Editing an antibody against a DUF6879 domain-containing protein

The starting design is an antibody Fv that sits on an arginine-rich face of a DUF6879 domain-containing protein from Kitasatospora, with its long CDR-H3 loop across a neighbouring hydrophobic patch. All structures here are modelled, so every effect on binding is a prediction, not a measurement.

Target sequence: MPLRAPDFATLLRGARRTAAHLELRDSYNYTCDAPTVPLIRETVDRGVVLRRARIVAEPLADAMLSAYCAAGESVRWLPRSQASGIALPGKDFWLIDNRLVLFHWYTDNGAWAGHHFTGDPGAVKLCSAAFEAVWTRSLPHRSLLARPS

Starting design: VH: QVQLVQSGAEVKKPGSSVKVSCKASGGTFSNGEISWVRQAPGQGLEWMGGIDTQPDVTNYAQKFQGRVTITADESTSTAYMELSSLRSEDTAVYYCARSEYLDYDEETQRLIRSPIWGQGTTVTVSS VL: QSALTQPASVSASPGQSITISCTGTSSDVGKLYNLSWYQQHPGKAPKLLIFDASERPSGVSHRFSGSKSGNTASLTISGLQAEDEADYYCSSENSKKIVVFGTGTKVTVL

Folding the sequences together gives this model.
């Protein structure tokens, strides 16, 4: 099992219409384990709808989420207390074009611990339903920026 | 193996319409976009438009906007391209093609795409 | 109209290498998004050789390679063989999901 993040350039350049990212942790290390901001901008400029939802314990400023949002990604957040009624797959995931899922997970310290690609229709359906349930309940990232804590 | 089988050759008069079919056998086209590409004799490839049924989206090249209609019938796994107001310069071979979205091949551990093309349909427009 | 420009023809002897260029002439097409290369033999449907500028599908010979820099993509055919004699097209998809094909290049094996 690989312990390194996949090549996000290959993944996102392969997206044709949509990419959705569900995040389950309060914070992330962006050094090696995330798409670059230019890659996000390139993907949005190519006409792909990029959405990111993060389930967090409490709203916190995150400079990288702000940069992704400025690059054209739609970023939302949902308080973890409001997610208890949603069936979630238990891992962070990317869902590409509603057809390819990249599940990924981390050590307790936030290091990349593994990932798994699948096109299985059952996994796709689960992730799509989970993401949309979170998305419809979540608040835009700009609401975090407008509310000092 | 999925194959795309197109309807047979047609001879048409100027001003009429033609409707070419593209049937997926051995699978469905819900796994990808069905595009229509034509090629006039001695000329290059020209994209006309495409349809994706999940999500339900259709795009057309500007040149054909208003003259081309692309549809699909999922129950028969068949896509259609209809071109109206035919002119002699519409004489061409018309191809359908299915582009697969990005997928993962467990055996090679690689992200892949494998588009499939139909055999082509000759449409002749003669006065 | 947006266009992808290719040389009309290229020829070389068996065993040599050739390079075919594909240049986007507008600001939208010049980004070469989803850049692909196709081979077409007479009377046959096109066959995908390269996708995403440099990726080779399974079953395509390693003699075919692709690259992209700025507004220009290149297809290189090394170790030219008689069966490589065909027409070659690049294609790109703009931000509105409109596909544009290149003008085409006839490769002749001498």
């Amino acid at each position: 099992m690989p312990l390194r993040a996949p090549d996000f350039a290959t993944l996102l350049r392969g997206a044709r219409r949509t990419a959705a990212h569900l995040e389950l942790r309060d914070s992330y290390n962006y050094t090696c384990d995330a798409p670059t901001v230019p890659l996000i901008r390139e993907t949005v400029d190519r006409g792909v709808v990029l959405r990111r939802a993060r389930i967090v314990a409490e709203p916190l400023a995150d400079a990288m989420l702000s940069a992704y949002c400025a690059a054209g990604e739609s970023v939302r957040w949902l308080p973890r207390s409001q997610a208890s009624g949603i069936a979630l797959p238990g891992k962070d995931f990317w869902l590409i074009d509603n057809r390819l899922v990249l599940f990924h997970w981390y050590t307790d310290n936030g290091a990349w611990a593994g990932h798994h690609f699948t096109g299985d229709p059952g996994a796709v359906k689960l992730c799509s339903a989970a993401f949309e349930a979170v998305w419809t309940r979540s608040l835009p990232h700009r609401s975090l920026l407008a509310r000092p804590s | 193996q999925v194959q795309l089988v197109q309807s047979g050759a047609e001879v048409k008069k100027p001003g009429s319409s033609v409707k070419v079919s593209c049937k997926a056998s051995g699978g469905t086209f819900s796994n990808g976009e069905i595009s229509w590409v034509r090629q006039a004799p001695g000329q290059g490839l020209e994209w006309m438009g495409g349809i994706d049924t999940q999500p339900d989206v259709t795009n057309y090249a500007q040149k054909f906007q208003g003259r081309v209609t692309i549809t699909a019938d999922e129950s028969t796994s068949t896509a259609y391209m209809e071109l109206s107001s035919l002119r002699s310069e519409d004489t061409a071979v018309y191809y359908c093609a299915r582009s697969e979205y990005l997928d993962y091949d467990e055996e090679t551990q690689r992200l892949i795409r494998s588009p499939i093309w139909g055999q082509g349909t000759t449409v002749t427009v003669s006065s | 109209q947006s266009a992808l420009t290719q040389p009309a023809s290229v020829s070389a002897s068996p065993g040599q290498s050739i390079t075919i260029s594909c240049t986007g002439t507008s600001s939208d097409v010049g980004k070469l998004y989803n850049l692909s290369w196709y081979q077409q033999h007479p009377g046959k449907a096109p066959k995908l050789l390269i996708f995403d500028a440099s990726e080779r599908p399974s079953g395509v010979s390693h003699r075919f390679s692709g690259s992209k820099s700025g507004n220009t993509a290149s297809l290189t055919i090394s170790g030219l063989q008689a069966e490589d004699e065909a027409d070659y097209y690049c294609s790109s998809e703009n931000s509105k999901k409109i596909v544009v094909f290149g003008t085409g290049t006839k490769v002749t094996v001498l």

Numbering is sequential along each chain. Heavy-chain E33 and D52 and light-chain E93 pair with the target's cluster of R16, R17 and R99. Heavy-chain L102, Y104 and L111 cover the patch formed by target L11, L100 and F117.

How should heavy-chain P55E with light-chain Y33D and S95A be classed? The proline rests on target R17, the tyrosine on D45 and R46, and the serine on R46. The prediction is strongly affinity-reducing. No reliable pose emerges, though an aspartate near target D45 may be repelled.

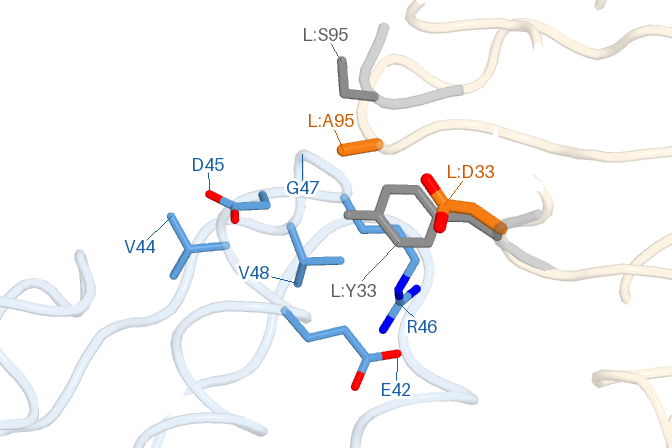
Light-chain S95A and Y33D are overlaid on the earlier pose near target D45 and R46, with old side chains gray, new ones orange and target residues blue. The close-ups each come from a single predicted structure, whose polar contacts are dashed; the text follows the consensus of the predictions, so the two can differ.

What do heavy-chain P55L and L102F do to the interaction? The proline touches target R17, while the leucine lies against L11, G14 and L100. Nothing notable: the predicted interaction holds, and the starting design remains the running best. The phenylalanine keeps the same partners and the new leucine adds target D97, but heavy-chain D52 loses its salt bridge to R17, so gains and losses may cancel.

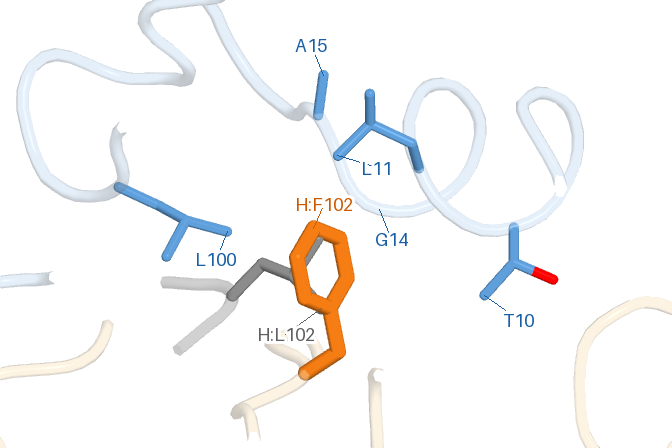
Heavy-chain L102F is shown with target L11, G14 and L100.

Does binding survive heavy-chain L102A and light-chain N34D intact? The leucine covers the hydrophobic patch, and the asparagine grazes target R13 and R46. No, it is predicted to weaken. The variant's placement is uncertain, but alanine is plausibly too small to cover the patch.

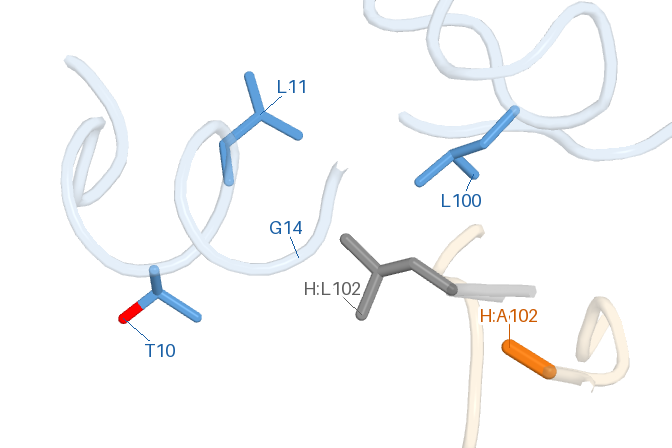
Heavy-chain L102A is overlaid on the earlier pose beside target L11, G14 and L100.

Which category fits heavy-chain E33A and R113G? The glutamate pairs with target R16 and R17, and the arginine hydrogen-bonds to the target's G14 backbone, close to R16. They are computed to be affinity-reducing, with no dependable pose. Losing those bonds may outweigh any relief from separating like charges.

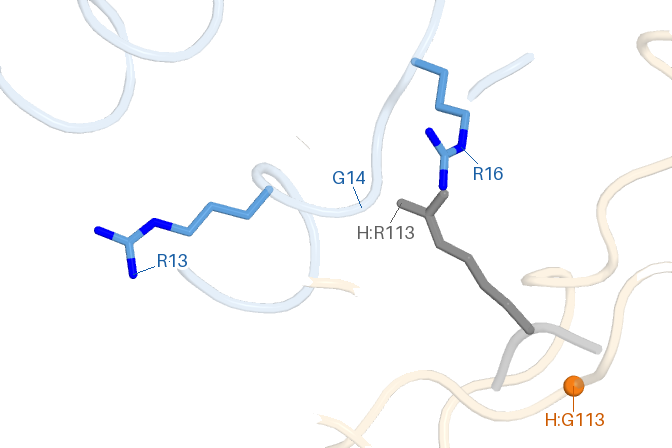
Heavy-chain R113G is shown with target R13, G14 and R16.

How do heavy-chain D52Y and R113Q affect the interaction? The aspartate bridges target R17 and R99, and the arginine holds the G14 backbone. They loosen the predicted interaction greatly. The new contacts are unclear, but again an acid facing the target's arginines is gone, along with a backbone partner.

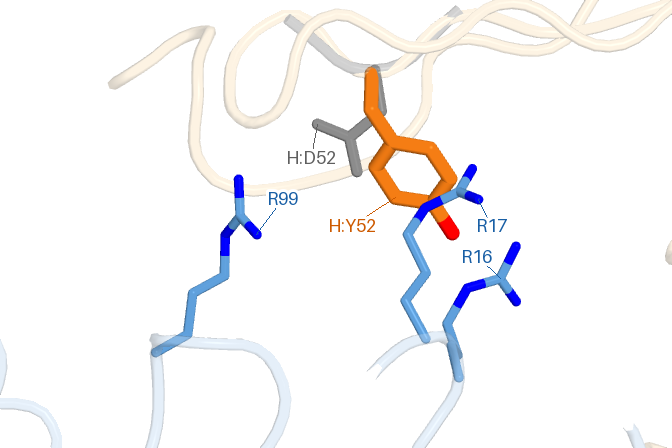
Heavy-chain D52Y is overlaid on the earlier pose among target R16, R17 and R99.

Does binding withstand heavy-chain Y101K and light-chain S95D? The tyrosine lies against target R16, D97 and R99 and hydrogen-bonds to R17; the serine touches R46. No, predicted binding weakens sharply. The variant finds no convincing pose, perhaps because lysine brings positive charge among arginines.

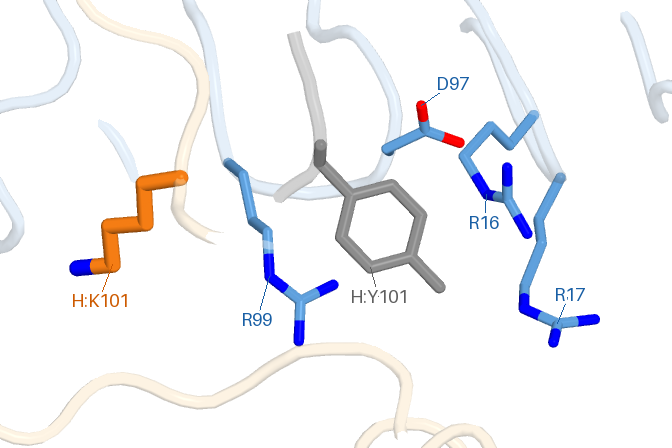
Heavy-chain Y101K is overlaid on the earlier pose near target R16, R17, D97 and R99.

Where do heavy-chain G32Y and light-chain E93Q fall? The glycine scarcely reaches target R99, and the glutamate forms a salt bridge with R16. They are predicted to be affinity-enhancing, and this variant becomes the running best. The tyrosine leans on target R99, which also gains a salt bridge from heavy-chain D103, while the glutamine only brushes R16. Better engagement of R99 may repay the lost charge pair, though neither edit is tested alone.

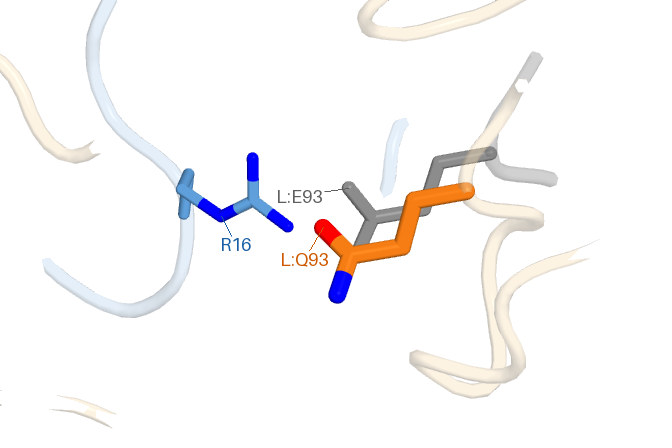
Light-chain E93Q is shown beside target R16.

What happens to the interaction with heavy-chain D52K and L102I plus light-chain Y33E? The aspartate pairs with target R17, the leucine covers the patch, and the tyrosine meets D45 and R46. It loosens greatly in the prediction, leaving no trustworthy pose. Lysine near target R17 and glutamate near D45 could both be repelled.

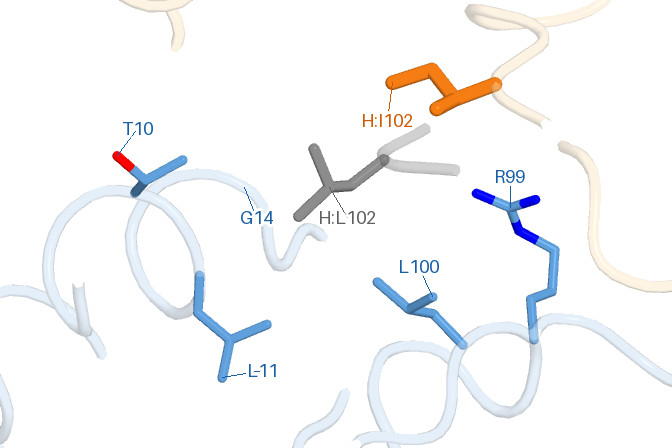
Heavy-chain L102I is overlaid on the earlier pose by target L11, G14 and L100.

Does binding come through heavy-chain Y32D and light-chain Q93E intact? The tyrosine rests on target R99, and the glutamine skims R16. No, it is expected to weaken. Yet the aspartate forms a salt bridge with R99 and the glutamate regains R16. Charge pairs must pay for displacing water, so these may be worth less than the ring's packing.

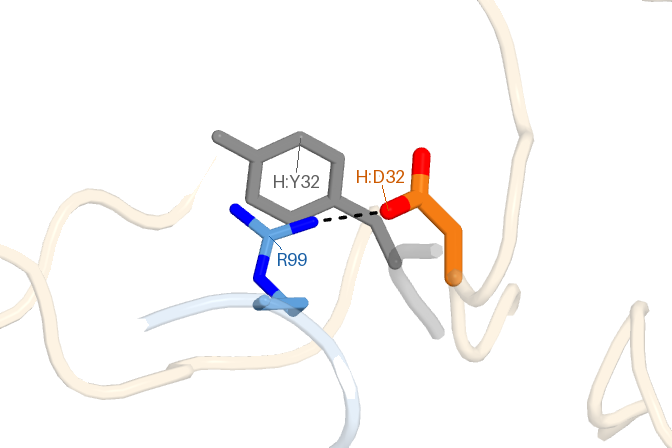
Heavy-chain Y32D is shown beside target R99.

How would you categorise heavy-chain L111V and light-chain N34Q? The leucine touches target F117, and the asparagine hovers near R13, A15, R16 and R46. The pair is modelled as affinity-reducing. The valine reaches target L100 as well as F117, and the glutamine bonds to the A15 backbone, so the contacts do not explain the decline.

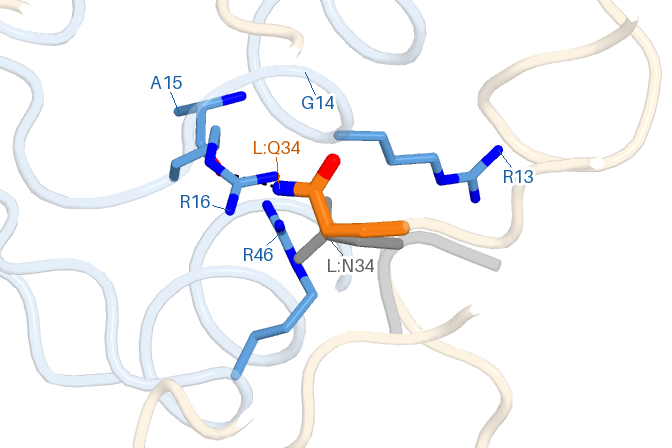
Light-chain N34Q is shown with target A15, R16 and R46.

What do heavy-chain S99Q and Y101R with light-chain Y33R do? The serine grazes target R16, the heavy-chain tyrosine meets R16, R17 and D97, and the light-chain tyrosine meets D45 and R46. They loosen the computed interaction severely. The pose is unresolved, but swapping rings for arginines on so positive a surface probably causes repulsion.

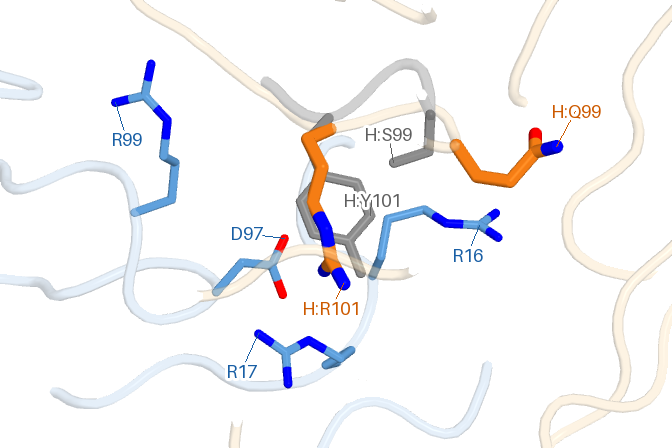
Heavy-chain Y101R and S99Q are shown with target R16, R17, D97 and R99.

Does binding survive heavy-chain L102Y and L111W? The first leucine contacts target L11, G14 and L100, and the second F117. No, predicted binding weakens. The pose shifts: tryptophan takes over L11, G14 and L100, and the new tyrosine moves to R16, D97 and R99. The likely cost is that heavy-chain E33 and Y101 lose contacts with the arginine cluster.

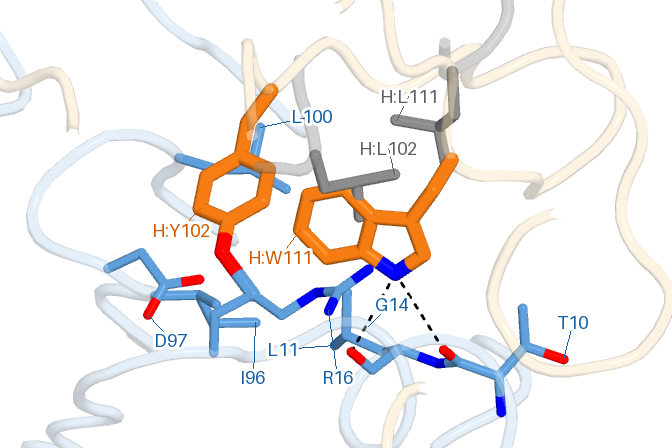
Heavy-chain L111W and L102Y are shown near target L11, R16, D97 and L100, with the old binder overlaid on the new pose.

Which class suits heavy-chain P55V, L102Y and D103Y? The proline just reaches target R17, the leucine covers the patch, and the aspartate pairs with R99. They are strongly affinity-reducing in the model. The valine settles against R17, but the tyrosine at 102 keeps only G14, and the one at 103 has no stable partner. Lost hydrophobic contact and the missing salt bridge may both contribute.

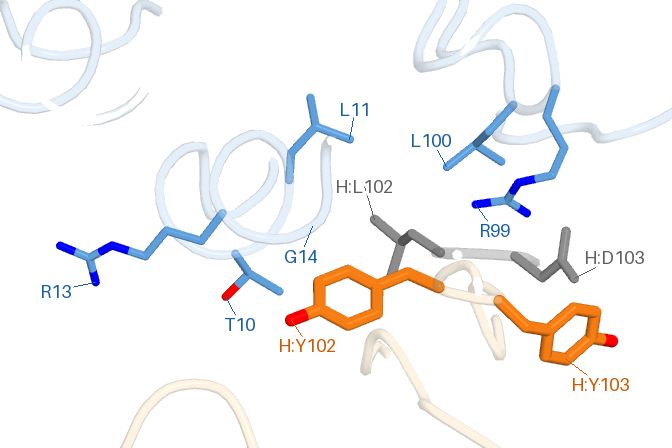
Heavy-chain L102Y and D103Y are shown with target L11, G14, R99 and L100.

How do heavy-chain E100Y and light-chain N34Y change the interaction? Both old residues graze target R16, and the asparagine also skirts R13, A15 and R46. They tighten the predicted interaction, and both join the running best. The light-chain tyrosine nestles against target A15, R16 and R46, hydrogen-bonding to R46 and the A15 backbone, while the heavy-chain tyrosine only brushes R16. The added packing may outweigh a lost salt bridge between heavy-chain E33 and target R16, though the edits' shares cannot be separated.

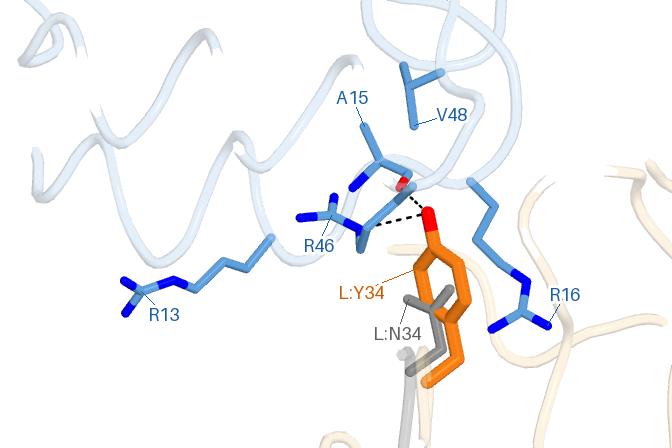
Light-chain N34Y is shown among target A15, R16 and R46.

Does binding stay intact through heavy-chain Y32G and S99T with light-chain Y34G? The heavy-chain tyrosine holds target R99, the serine skims R16, and the light-chain tyrosine holds A15, R16 and R46. Yes, and it is predicted to improve, making this the running best. None of the new residues keeps a steady target contact. Instead the pose shifts: heavy-chain D52 pairs with target R16, heavy-chain Y100 bonds to the R13 backbone, and heavy-chain Y101 leaves R16 and R17. Removing bulk may let the antibody settle differently.

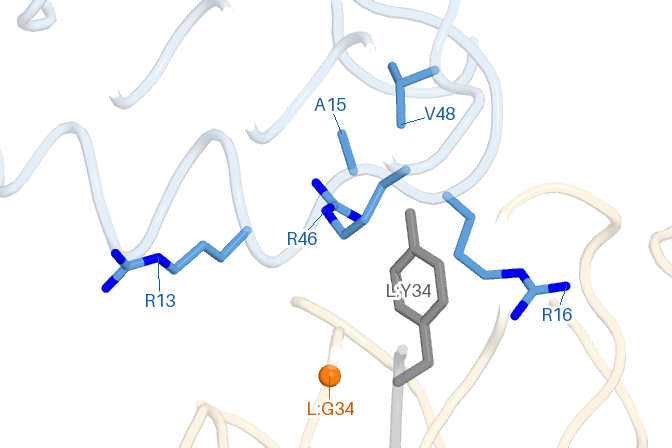
Light-chain Y34G is shown with target R13, A15, R16 and R46.

What category do heavy-chain P55F, L102F and Q109N belong in? The proline grazes target R17, the leucine covers L11, G14 and L100, and the glutamine meets P2, H116 and F117. The prediction is strongly affinity-reducing. The ring at 55 gains contacts around target R17 and the asparagine reaches H115, but the ring at 102 leaves L11 and L100, and heavy-chain Y100 loses its hydrogen bonds. Since L102F is tolerated in an earlier variant, the new pose or the accompanying edits probably matter.

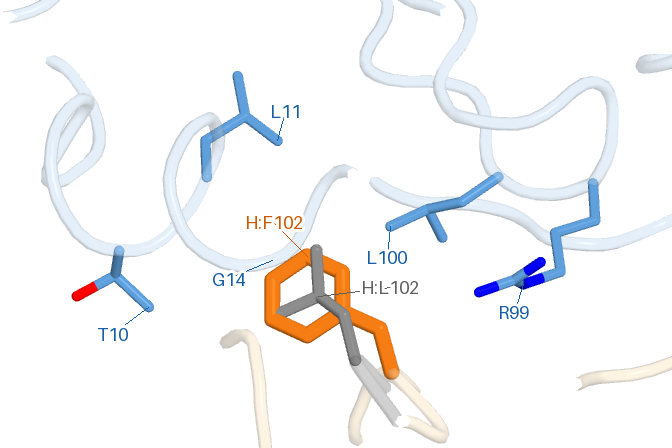
Heavy-chain L102F is shown with target T10, L11, G14 and L100.

What do heavy-chain D103W and light-chain D52Y do to the interaction? The heavy-chain aspartate now has no regular partner, and the light-chain one rests on target R13. They loosen it, according to the model. The tryptophan reaches target L100 and G119, and the tyrosine bonds to the R13 backbone. However, heavy-chain Y100 loses its bonds to R13 and R46, which may be a poor trade.

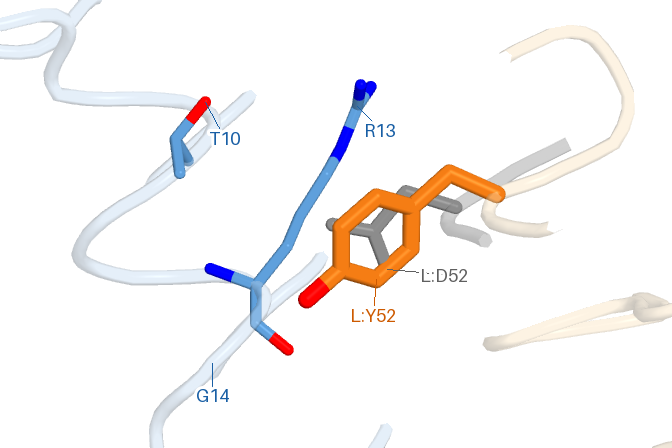
Light-chain D52Y is shown beside target T10, R13 and G14.

The best design overall carries heavy-chain S99T and E100Y and light-chain N34G and E93Q, with heavy-chain position 32 back at glycine. It is predicted to bind far better than the start, although confidence in its interface is only moderate.

Final design: VH: QVQLVQSGAEVKKPGSSVKVSCKASGGTFSNGEISWVRQAPGQGLEWMGGIDTQPDVTNYAQKFQGRVTITADESTSTAYMELSSLRSEDTAVYYCARTYYLDYDEETQRLIRSPIWGQGTTVTVSS VL: QSALTQPASVSASPGQSITISCTGTSSDVGKLYGLSWYQQHPGKAPKLLIFDASERPSGVSHRFSGSKSGNTASLTISGLQAEDEADYYCSSQNSKKIVVFGTGTKVTVL

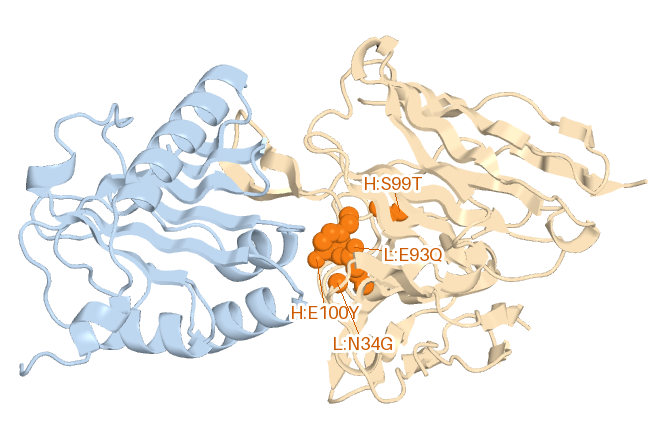
The whole final complex is shown with the target pale blue, the binder pale orange and side chains that differ from the start as orange spheres.

The predictions favor a binder that covers the target's L11, L100 and F117 patch with leucines at heavy-chain 102 and 111, flanked by heavy-chain Y104 and Q109, which also bond to the target's backbone. Around the target's arginines they favor an acid at heavy-chain 52, tyrosines at heavy-chain 100 and light-chain 33, and backbone hydrogen bonds from light-chain K97. Small residues at heavy-chain 32 and light-chain 34 appear to suit the final pose, though tyrosines fit the earlier one.

Because the edits come in groups, the cautions are inferences: avoid new positive charges facing the arginine cluster, acids beside target D45, and alanine or tyrosine at heavy-chain 102. Extra salt bridges or larger rings do not reliably improve predicted binding, especially when existing contacts are lost in exchange.